Scientist: This site on a Pseudomonadota acylphosphatase mixes arginines and acidic side chains with glycines that leave the backbone exposed. How does an antibody Fv grip such a polar surface when water competes for every hydrogen bond?

The target is: MSEHRSVAIIVRGRVQGVGYRAWTKGVAEARGLAGTVRNRQDGSVEAHLAGPAEAVAAVIEACRQGPPGARVEDLTVSDRAASSPAAGTRGVQILPTA

The starting design is: VH: EVQLVESGGGLVQPGGSLRLSCAASGFTLSYFEIHWVRQAPGKGLEWVASIDAYYDKTSYADSVKGRFTISADTSKNTAYLQMNSLRAEDTAVYYCARVGNLDDDDDDDDAYLEYWGQGTLVTVSS VL: DIQMTQSPSSLSASVGDRVTITCRASQSIGNALAWYQQKPGKAPKLLIYSASTLQSGVPSRFSGSRSGTDFTLTISSLQPEDFATYYCQQSDRDNRFTFGQGTKVEIK

In silico complex, binder last:
Amino acid sequence: MSEHRSVAIIVRGRVQGVGYRAWTKGVAEARGLAGTVRNRQDGSVEAHLAGPAEAVAAVIEACRQGPPGARVEDLTVSDRAASSPAAGTRGVQILPTA
Amino acid sequence: EVQLVESGGGLVQPGGSLRLSCAASGFTLSYFEIHWVRQAPGKGLEWVASIDAYYDKTSYADSVKGRFTISADTSKNTAYLQMNSLRAEDTAVYYCARVGNLDDDDDDDDAYLEYWGQGTLVTVSS
Amino acid sequence: DIQMTQSPSSLSASVGDRVTITCRASQSIGNALAWYQQKPGKAPKLLIYSASTLQSGVPSRFSGSRSGTDFTLTISSLQPEDFATYYCQQSDRDNRFTFGQGTKVEIK
Repeated sequence: MSEHRSVAIIVRGRVQGVGYRAWTKGVAEARGLAGTVRNRQDGSVEAHLAGPAEAVAAVIEACRQGPPGARVEDLTVSDRAASSPAAGTRGVQILPTA
Repeated sequence: EVQLVESGGGLVQPGGSLRLSCAASGFTLSYFEIHWVRQAPGKGLEWVASIDAYYDKTSYADSVKGRFTISADTSKNTAYLQMNSLRAEDTAVYYCARVGNLDDDDDDDDAYLEYWGQGTLVTVSS
Repeated sequence: DIQMTQSPSSLSASVGDRVTITCRASQSIGNALAWYQQKPGKAPKLLIYSASTLQSGVPSRFSGSRSGTDFTLTISSLQPEDFATYYCQQSDRDNRFTFGQGTKVEIK
């Protein structure tokens, strides 16, 4: 029995310019998650992920390490309200820097 | 929002010293390269120095090597330019700047300066 | 060190004119070139990076292109706010930057 979970993740450190967003997309989609990932102007990477709670938890733990070359110093997780994830969102989209 | 504020400029005699500060806000200093660029009155832009505080990596223009030292204090989110043995040709407005956000295809060593401070004037005169 | 030869040093133009500014690198730099605009008393402002990528918030009348070691900034229809000095800049693999000498664009 899987529960759905929706989270916002902020990853801080030397995490831009190391393939973090593409890596996150790959790992999250392999686990059946949907959402978005983008660079923030302050140097962090932001992800919004939704899907089975076990898969969300696994991707969060993978994000603490990140791809080769990343240096993750901090990762904060905020649970999102259980209102439906956006219907029609397939996989993980890379969004423009904001 | 990302901001950089320079301070420490002023009038100094040749052979003297000054320390410039670049106070950063809206981002963590050690996550980005910080550069100093100067502009003599009526002249063009000249790159001076850079620091990557995370990896403790610095670079200097030949015109300032051995006289200038760039550093950072990450606890104060501030970069510094220590200028020694100043010469008249060092007279300029000094800007600090931060590189832009890096994309996922970081196989490129280039840097471009997206955010700039307002500049601080250094005058080296007898 | 890589030298950037920017031309012209100045030009006069009218509102609505097409303006072209060039920089030549002394050796290959790929697309590692940025363009900046500077108005009197102000810090430079990034216009274009990676030779042709327009910075967010920069009007689409600005464009950049590369042919070998020759780089061009084009303003397709000059506006009153575009009267400024323009600089190209490269970074080399040793994190050393070089700016072009600048091009002052003046009202005719």

Colleague: We can follow it swap by swap, though every structure and binding outcome here is computed, not measured. H: and L: mark the binder's heavy and light chains, target residues have no prefix, and numbering runs sequentially along each chain.

Scientist: The first mutant has H:F27Y, H:Y31F and H:N101D. What do those residues touch, and how does it fare?

Colleague: H:F27 rests on D42. H:Y31 covers R12, G13 and R14 and hydrogen-bonds to E73, while H:N101 bonds to Q16 and the R40 backbone. Computed binding goes down sharply, leaving no reliable pose. Losing the tyrosine hydroxyl or the asparagine amide may cost hydrogen bonds.

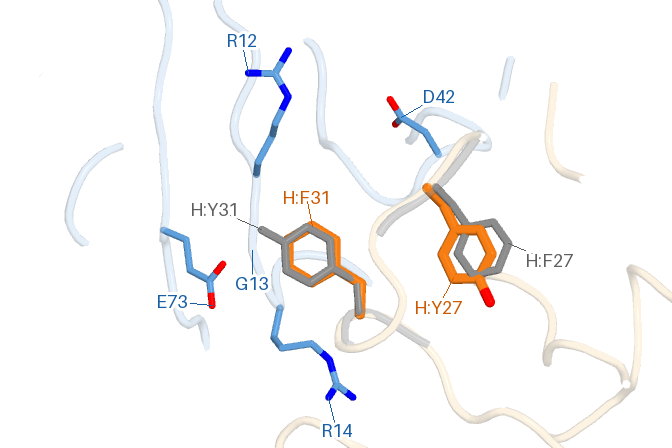
H:Y31F and H:F27Y are overlaid on the earlier pose, with old side chains gray, new ones orange, and target R12, G13, R14, D42 and E73 blue. Only one of the repeated predictions is pictured each time, with dashes for its possible hydrogen bonds; only those that persist from model to model count as bonds in the text.

Scientist: What about H:Y31Q with H:D106Q?

Colleague: H:Y31 lies along the R12 to R14 strand, whereas H:D106 has no steady partner. This mutant scores far below the start, and its placement is uncertain. Glutamine can hydrogen-bond, but probably cannot replace the ring's broad face.

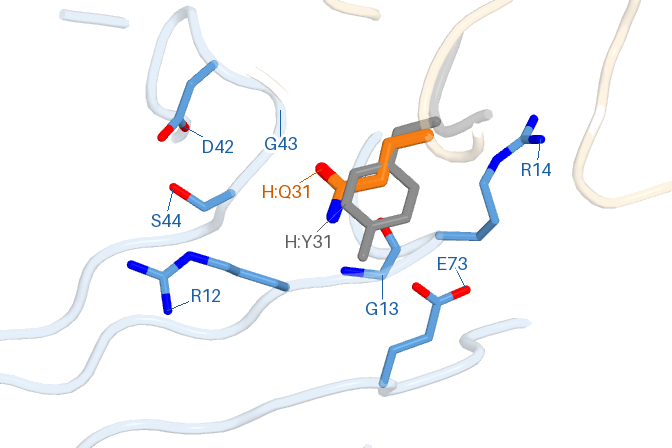
H:Y31Q is shown near R12, G13, R14 and E73.

Scientist: And H:F27I, H:Y54V and H:N101P?

Colleague: H:F27 meets D42, H:Y54 leans on R14 and R71, and H:N101 bonds to Q16. The modelled interaction gets much weaker, with no dependable pose. Two rings disappear and proline constrains a loop, any of which could be responsible.

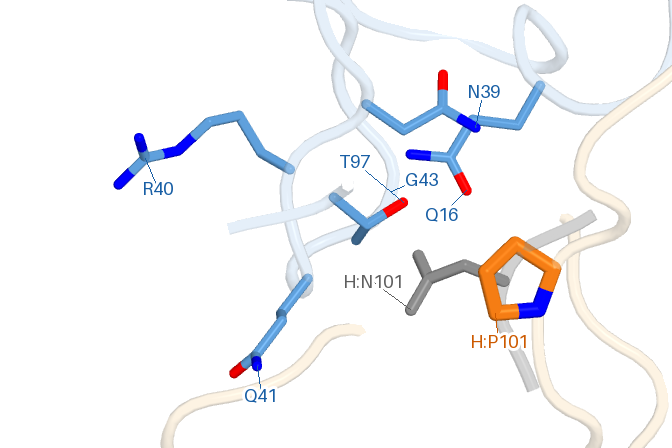
H:N101P is overlaid on the earlier pose near Q16, R40, Q41 and T97.

Scientist: How about H:E33T, H:Y54F and L:D94S?

Colleague: Only H:Y54 steadily touches the target, at R14 and R71. The mutant ranks higher and becomes the working design. H:F54 keeps both arginines and also reaches E73, while the other two still lack steady contacts. The hydroxyl seems dispensable, though the gain could also come from removing two acids.

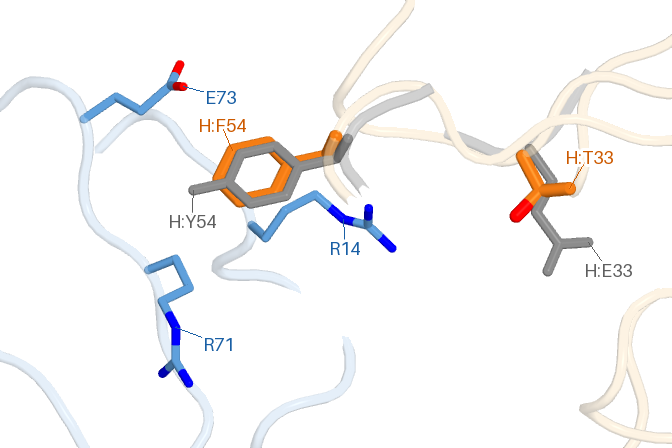
H:Y54F and H:E33T appear with R14, R71 and E73.

Scientist: What do H:F32S and H:Y55K do?

Colleague: H:F32 sits against D42 and G43, and H:Y55 against R14. The pair underperforms badly in silico, and no clear pose emerges. Serine may leave a gap, and lysine may be repelled by the arginines.

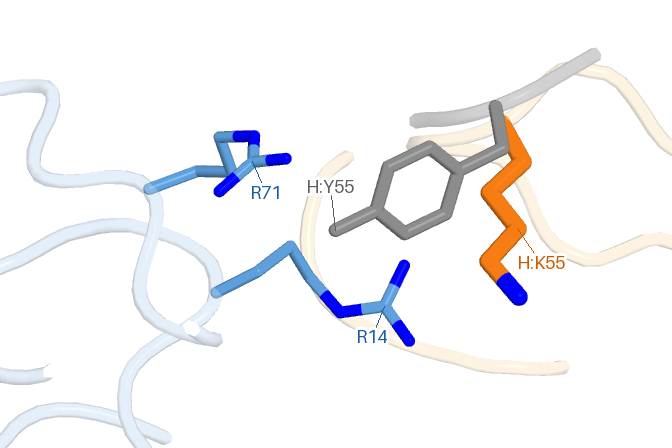
H:Y55K is overlaid on the earlier pose beside R14 and R71.

Scientist: Suppose the swaps are H:L102G and H:E114D, both in CDR-H3?

Colleague: H:L102 touches G17 and bonds to N39 through its backbone, while H:E114 has no lasting contact. Computed binding goes up, so both carry forward. The H:G102 backbone bonds to R21. Elsewhere, H:T28 gains a backbone bond with D42, and H:R98 and H:Y115 gain contacts with Q41, although H:N101 lets go of R40 and T97. Glycine's flexibility may let the interface resettle, but its effect cannot be separated from that of H:E114D.

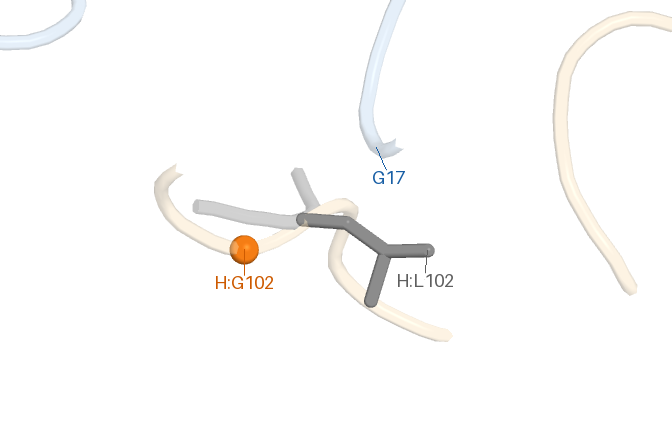
H:L102G is drawn next to G17.

Scientist: And H:V99R, L:A32N and L:F97L?

Colleague: None of those residues holds a steady target contact. The mutant outperforms the working design in silico and replaces it. The new residues make no steady contacts either, though H:Y55 now reaches R71 and H:V2 leaves Q41. The contacts do not really explain the gain, which might come from loop shaping.

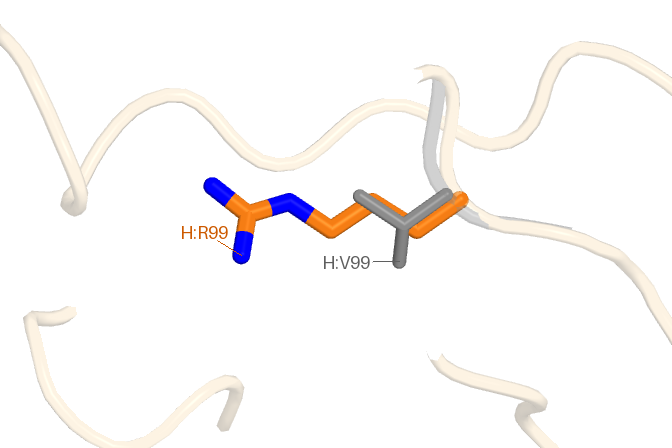
H:V99R is shown with no target residue close enough to draw.

Scientist: What happens with H:Y55D and L:R93S?

Colleague: H:Y55 lies against R14 and R71, and L:R93 has no regular partner. The modelled interaction gets far weaker. H:D55 engages neither arginine, and H:T28 and H:Y31 lose their bonds to the target backbone. An arginine's flat guanidinium group can stack on a ring, which may matter more here than opposite charge.

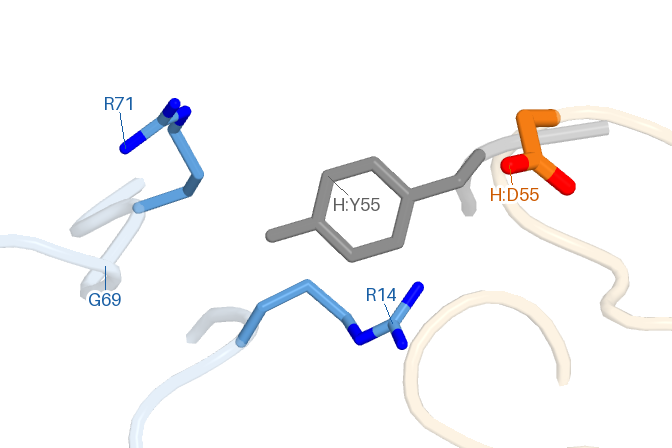
H:Y55D appears with R14, G69 and R71.

Scientist: How do H:T28L and H:Y31G fare?

Colleague: H:T28 pairs backbones with D42, and H:Y31 now bonds to the G13 backbone as well as E73. The mutant ranks far lower, without a trustworthy pose. Removing the whole tyrosine side chain is the likelier cause, since leucine could in principle keep a backbone bond.

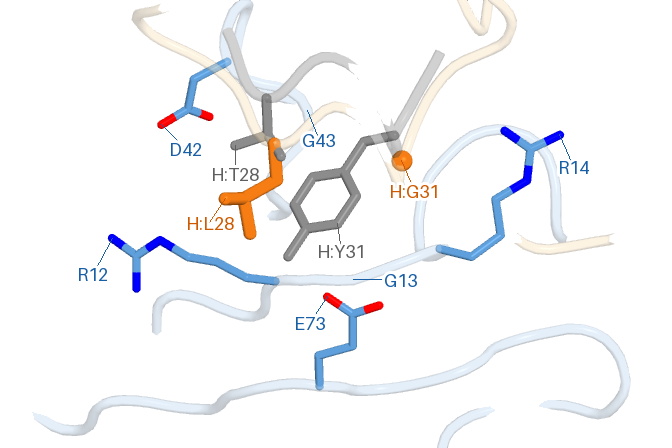
H:Y31G and H:T28L are shown with R12, G13, R14, D42 and E73.

Scientist: What of H:G26D, H:F32I and H:D52S?

Colleague: H:G26 grazes Q41 and D42, H:F32 covers D42 and G43, and H:D52 forms a salt bridge with R14. Computed binding goes down steeply, and the pose is unresolved. The missing bridge, the missing ring and a new acid near D42 are all plausible causes.

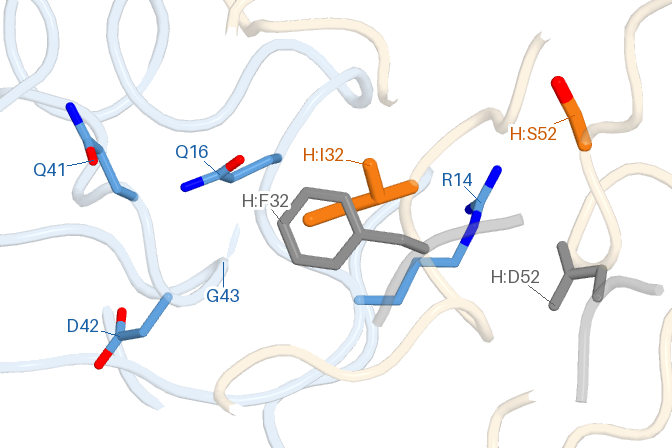
H:F32I and H:D52S are drawn with R14, Q41, D42 and G43.

Scientist: And H:F32W, H:Y55W and H:D103V?

Colleague: H:F32 contacts D42 and G43, H:Y55 contacts R14 and R71, and H:D103 pairs with the charge of R21. This scores far below the working design, with no convincing placement. Tryptophan may be too bulky, or the lost salt bridge may dominate.

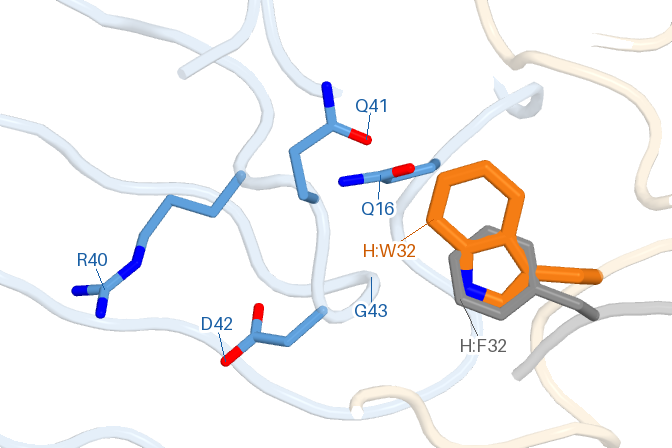
H:F32W appears near Q16, Q41, D42 and G43.

Scientist: What about H:D52G, H:G102E and H:D104L?

Colleague: H:D52 bridges to R14, the H:G102 backbone now bonds to N39, and H:D104 only brushes R21. The mutant ranks lower. H:E102 gains a salt bridge with R21 and a hydrogen bond to T97, but the R14 bridge vanishes, and H:Y31 and H:F54 lose some packing. The new contacts apparently cannot repay the losses around R14.

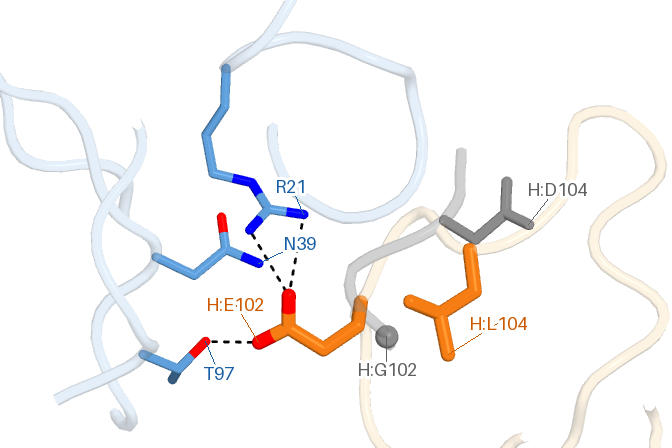
H:G102E and H:D104L are shown with R21, N39 and T97.

Scientist: Take H:F54N, H:Y55D and H:D103G. What follows?

Colleague: Both rings rest on R14 and R71, H:F54 also meets E73, and H:D103 bridges to R21. The modelled interaction gets much weaker, and no pose is secure. Stripping contacts from two patches at once probably leaves too little grip.

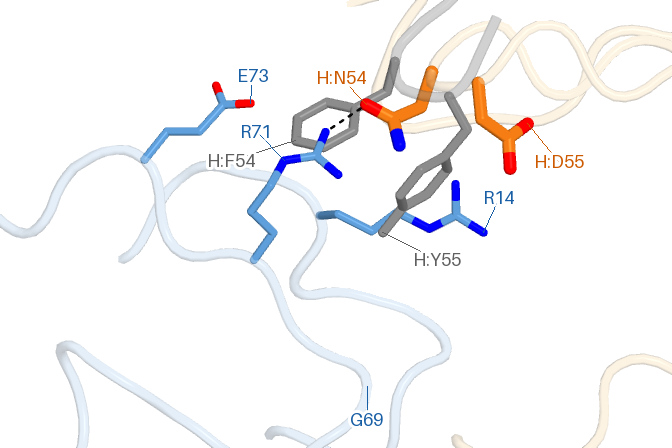
H:F54N and H:Y55D appear with R14, G69, R71 and E73.

Scientist: And H:F54D with H:D56G and H:D109N?

Colleague: Only H:F54 has steady partners: R14, R71 and E73. The mutant underperforms by a wide margin in silico. H:D54 does form salt bridges with both arginines, yet H:Y31 loses its R12 packing and G13 bond, and H:T28 its D42 bond. Exposed salt bridges often yield little because water already solvates the charges, and these may also pull the binder out of register.

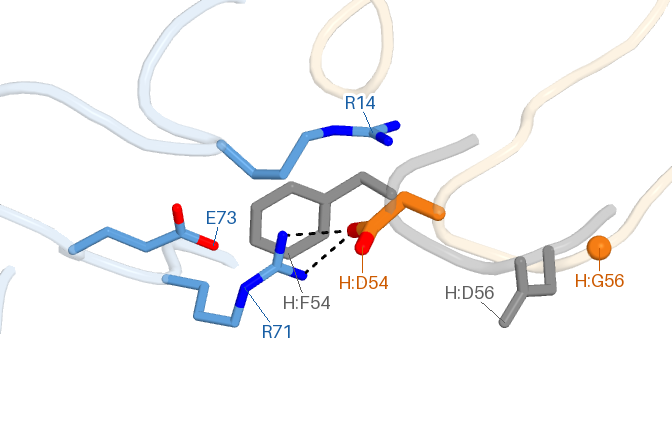
H:F54D and H:D56G are drawn with R14, R71 and E73.

Scientist: How about H:G26L and H:Y55M?

Colleague: H:G26 skims Q41 and D42, while H:Y55 presses on R14 and R71. Computed binding goes down. H:L26 only grazes D42, and H:M55 hardly reaches R14, suggesting that a flexible hydrophobic chain cannot stand in for this tyrosine.

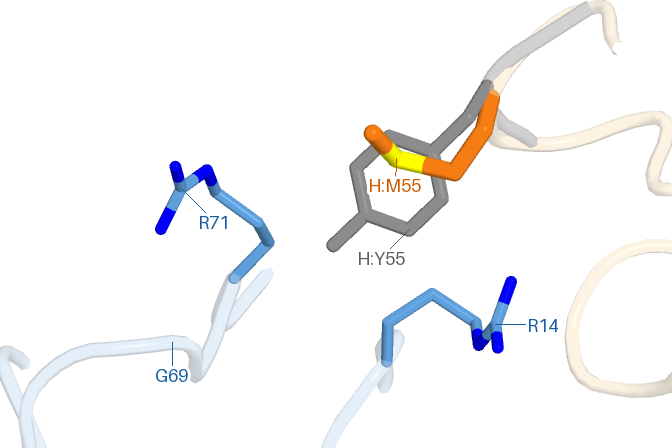
H:Y55M is shown beside R14, G69 and R71.

Scientist: What do H:T28E, H:S30D and H:Y55P give?

Colleague: H:T28 bonds to the D42 backbone, H:S30 lightly touches R14, and H:Y55 lies on R14 and R71. The mutant ranks much lower. H:E28 loses that bond, H:P55 has no steady contact, and H:Y31 loses part of its hold. H:D30 bonds to R14 through its backbone but sits near E73, so repulsion may add to the lost packing.

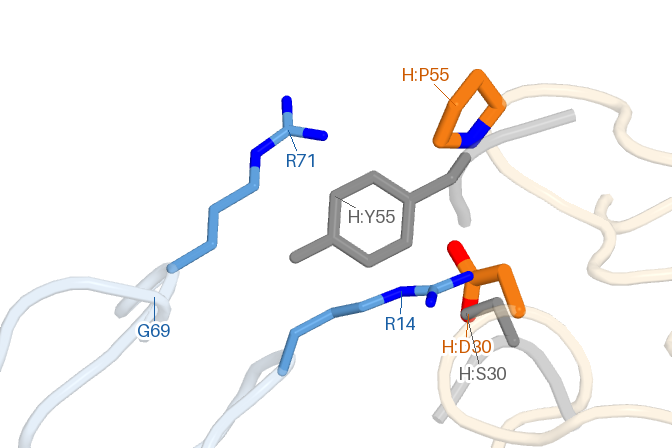
H:S30D and H:Y55P appear with R14, G69 and R71.

Scientist: And H:Y31W with H:F54H?

Colleague: H:Y31 nestles among R12, G13, R14, G43 and E73, and H:F54 meets R14, R71 and E73. The pair scores far below the working design and has no reliable pose. Both replacements are aromatic, so ring size and polarity probably matter too.

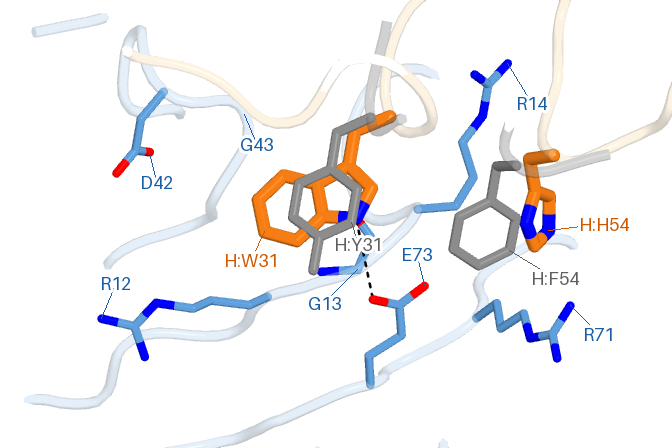
H:Y31W and H:F54H are drawn with R12, G13, R14, R71 and E73.

Scientist: Which design comes out best overall?

Colleague: The one carrying H:E33T, H:Y54F, H:V99R, H:L102G, H:E114D, L:A32N, L:D94S and L:F97L. It ranks far higher than the start, with a confidently predicted interface.

Its sequence is: VH: EVQLVESGGGLVQPGGSLRLSCAASGFTLSYFTIHWVRQAPGKGLEWVASIDAFYDKTSYADSVKGRFTISADTSKNTAYLQMNSLRAEDTAVYYCARRGNGDDDDDDDDAYLDYWGQGTLVTVSS VL: DIQMTQSPSSLSASVGDRVTITCRASQSIGNNLAWYQQKPGKAPKLLIYSASTLQSGVPSRFSGSRSGTDFTLTISSLQPEDFATYYCQQSDRSNRLTFGQGTKVEIK

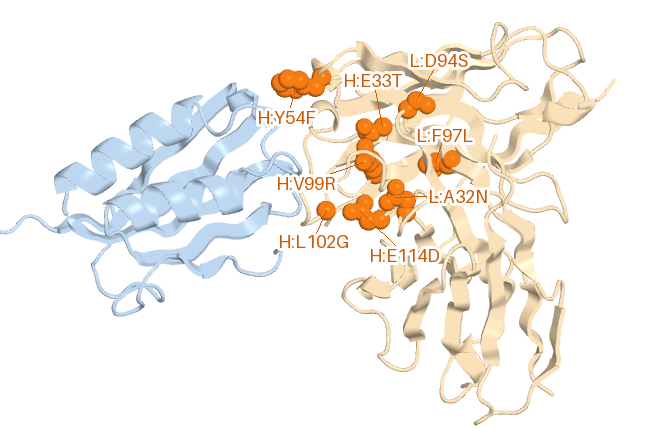
The whole final complex has the target in pale blue, the binder in pale orange, and side chains that differ from the start as orange spheres.

Scientist: So what does this target want from a binder?

Colleague: Every mutant combines swaps, so preferences at single positions are inferences. The predictions favor rings laid across this polar surface: tyrosine at H:31 bonding to G13 and E73, phenylalanine at H:27 and H:32 against D42, and phenylalanine or tyrosine at H:54 with tyrosine at H:55 against R14 and R71.

Around those rings, they favor keeping aspartates at H:52 and H:103 for R14 and R21, asparagine at H:101 for Q16, arginine at H:98 for Q41, and the H:T28 backbone bond to D42. Glycine appears to suit H:102, where the backbone makes the contact.

They disfavor shrinking the rings, enlarging them to tryptophan, or adding acids near D42 and E73. Above all, they argue against trading the rings at H:54 and H:55 for acids just because arginines are nearby, since even a mutant that gains salt bridges that way has far weaker computed binding.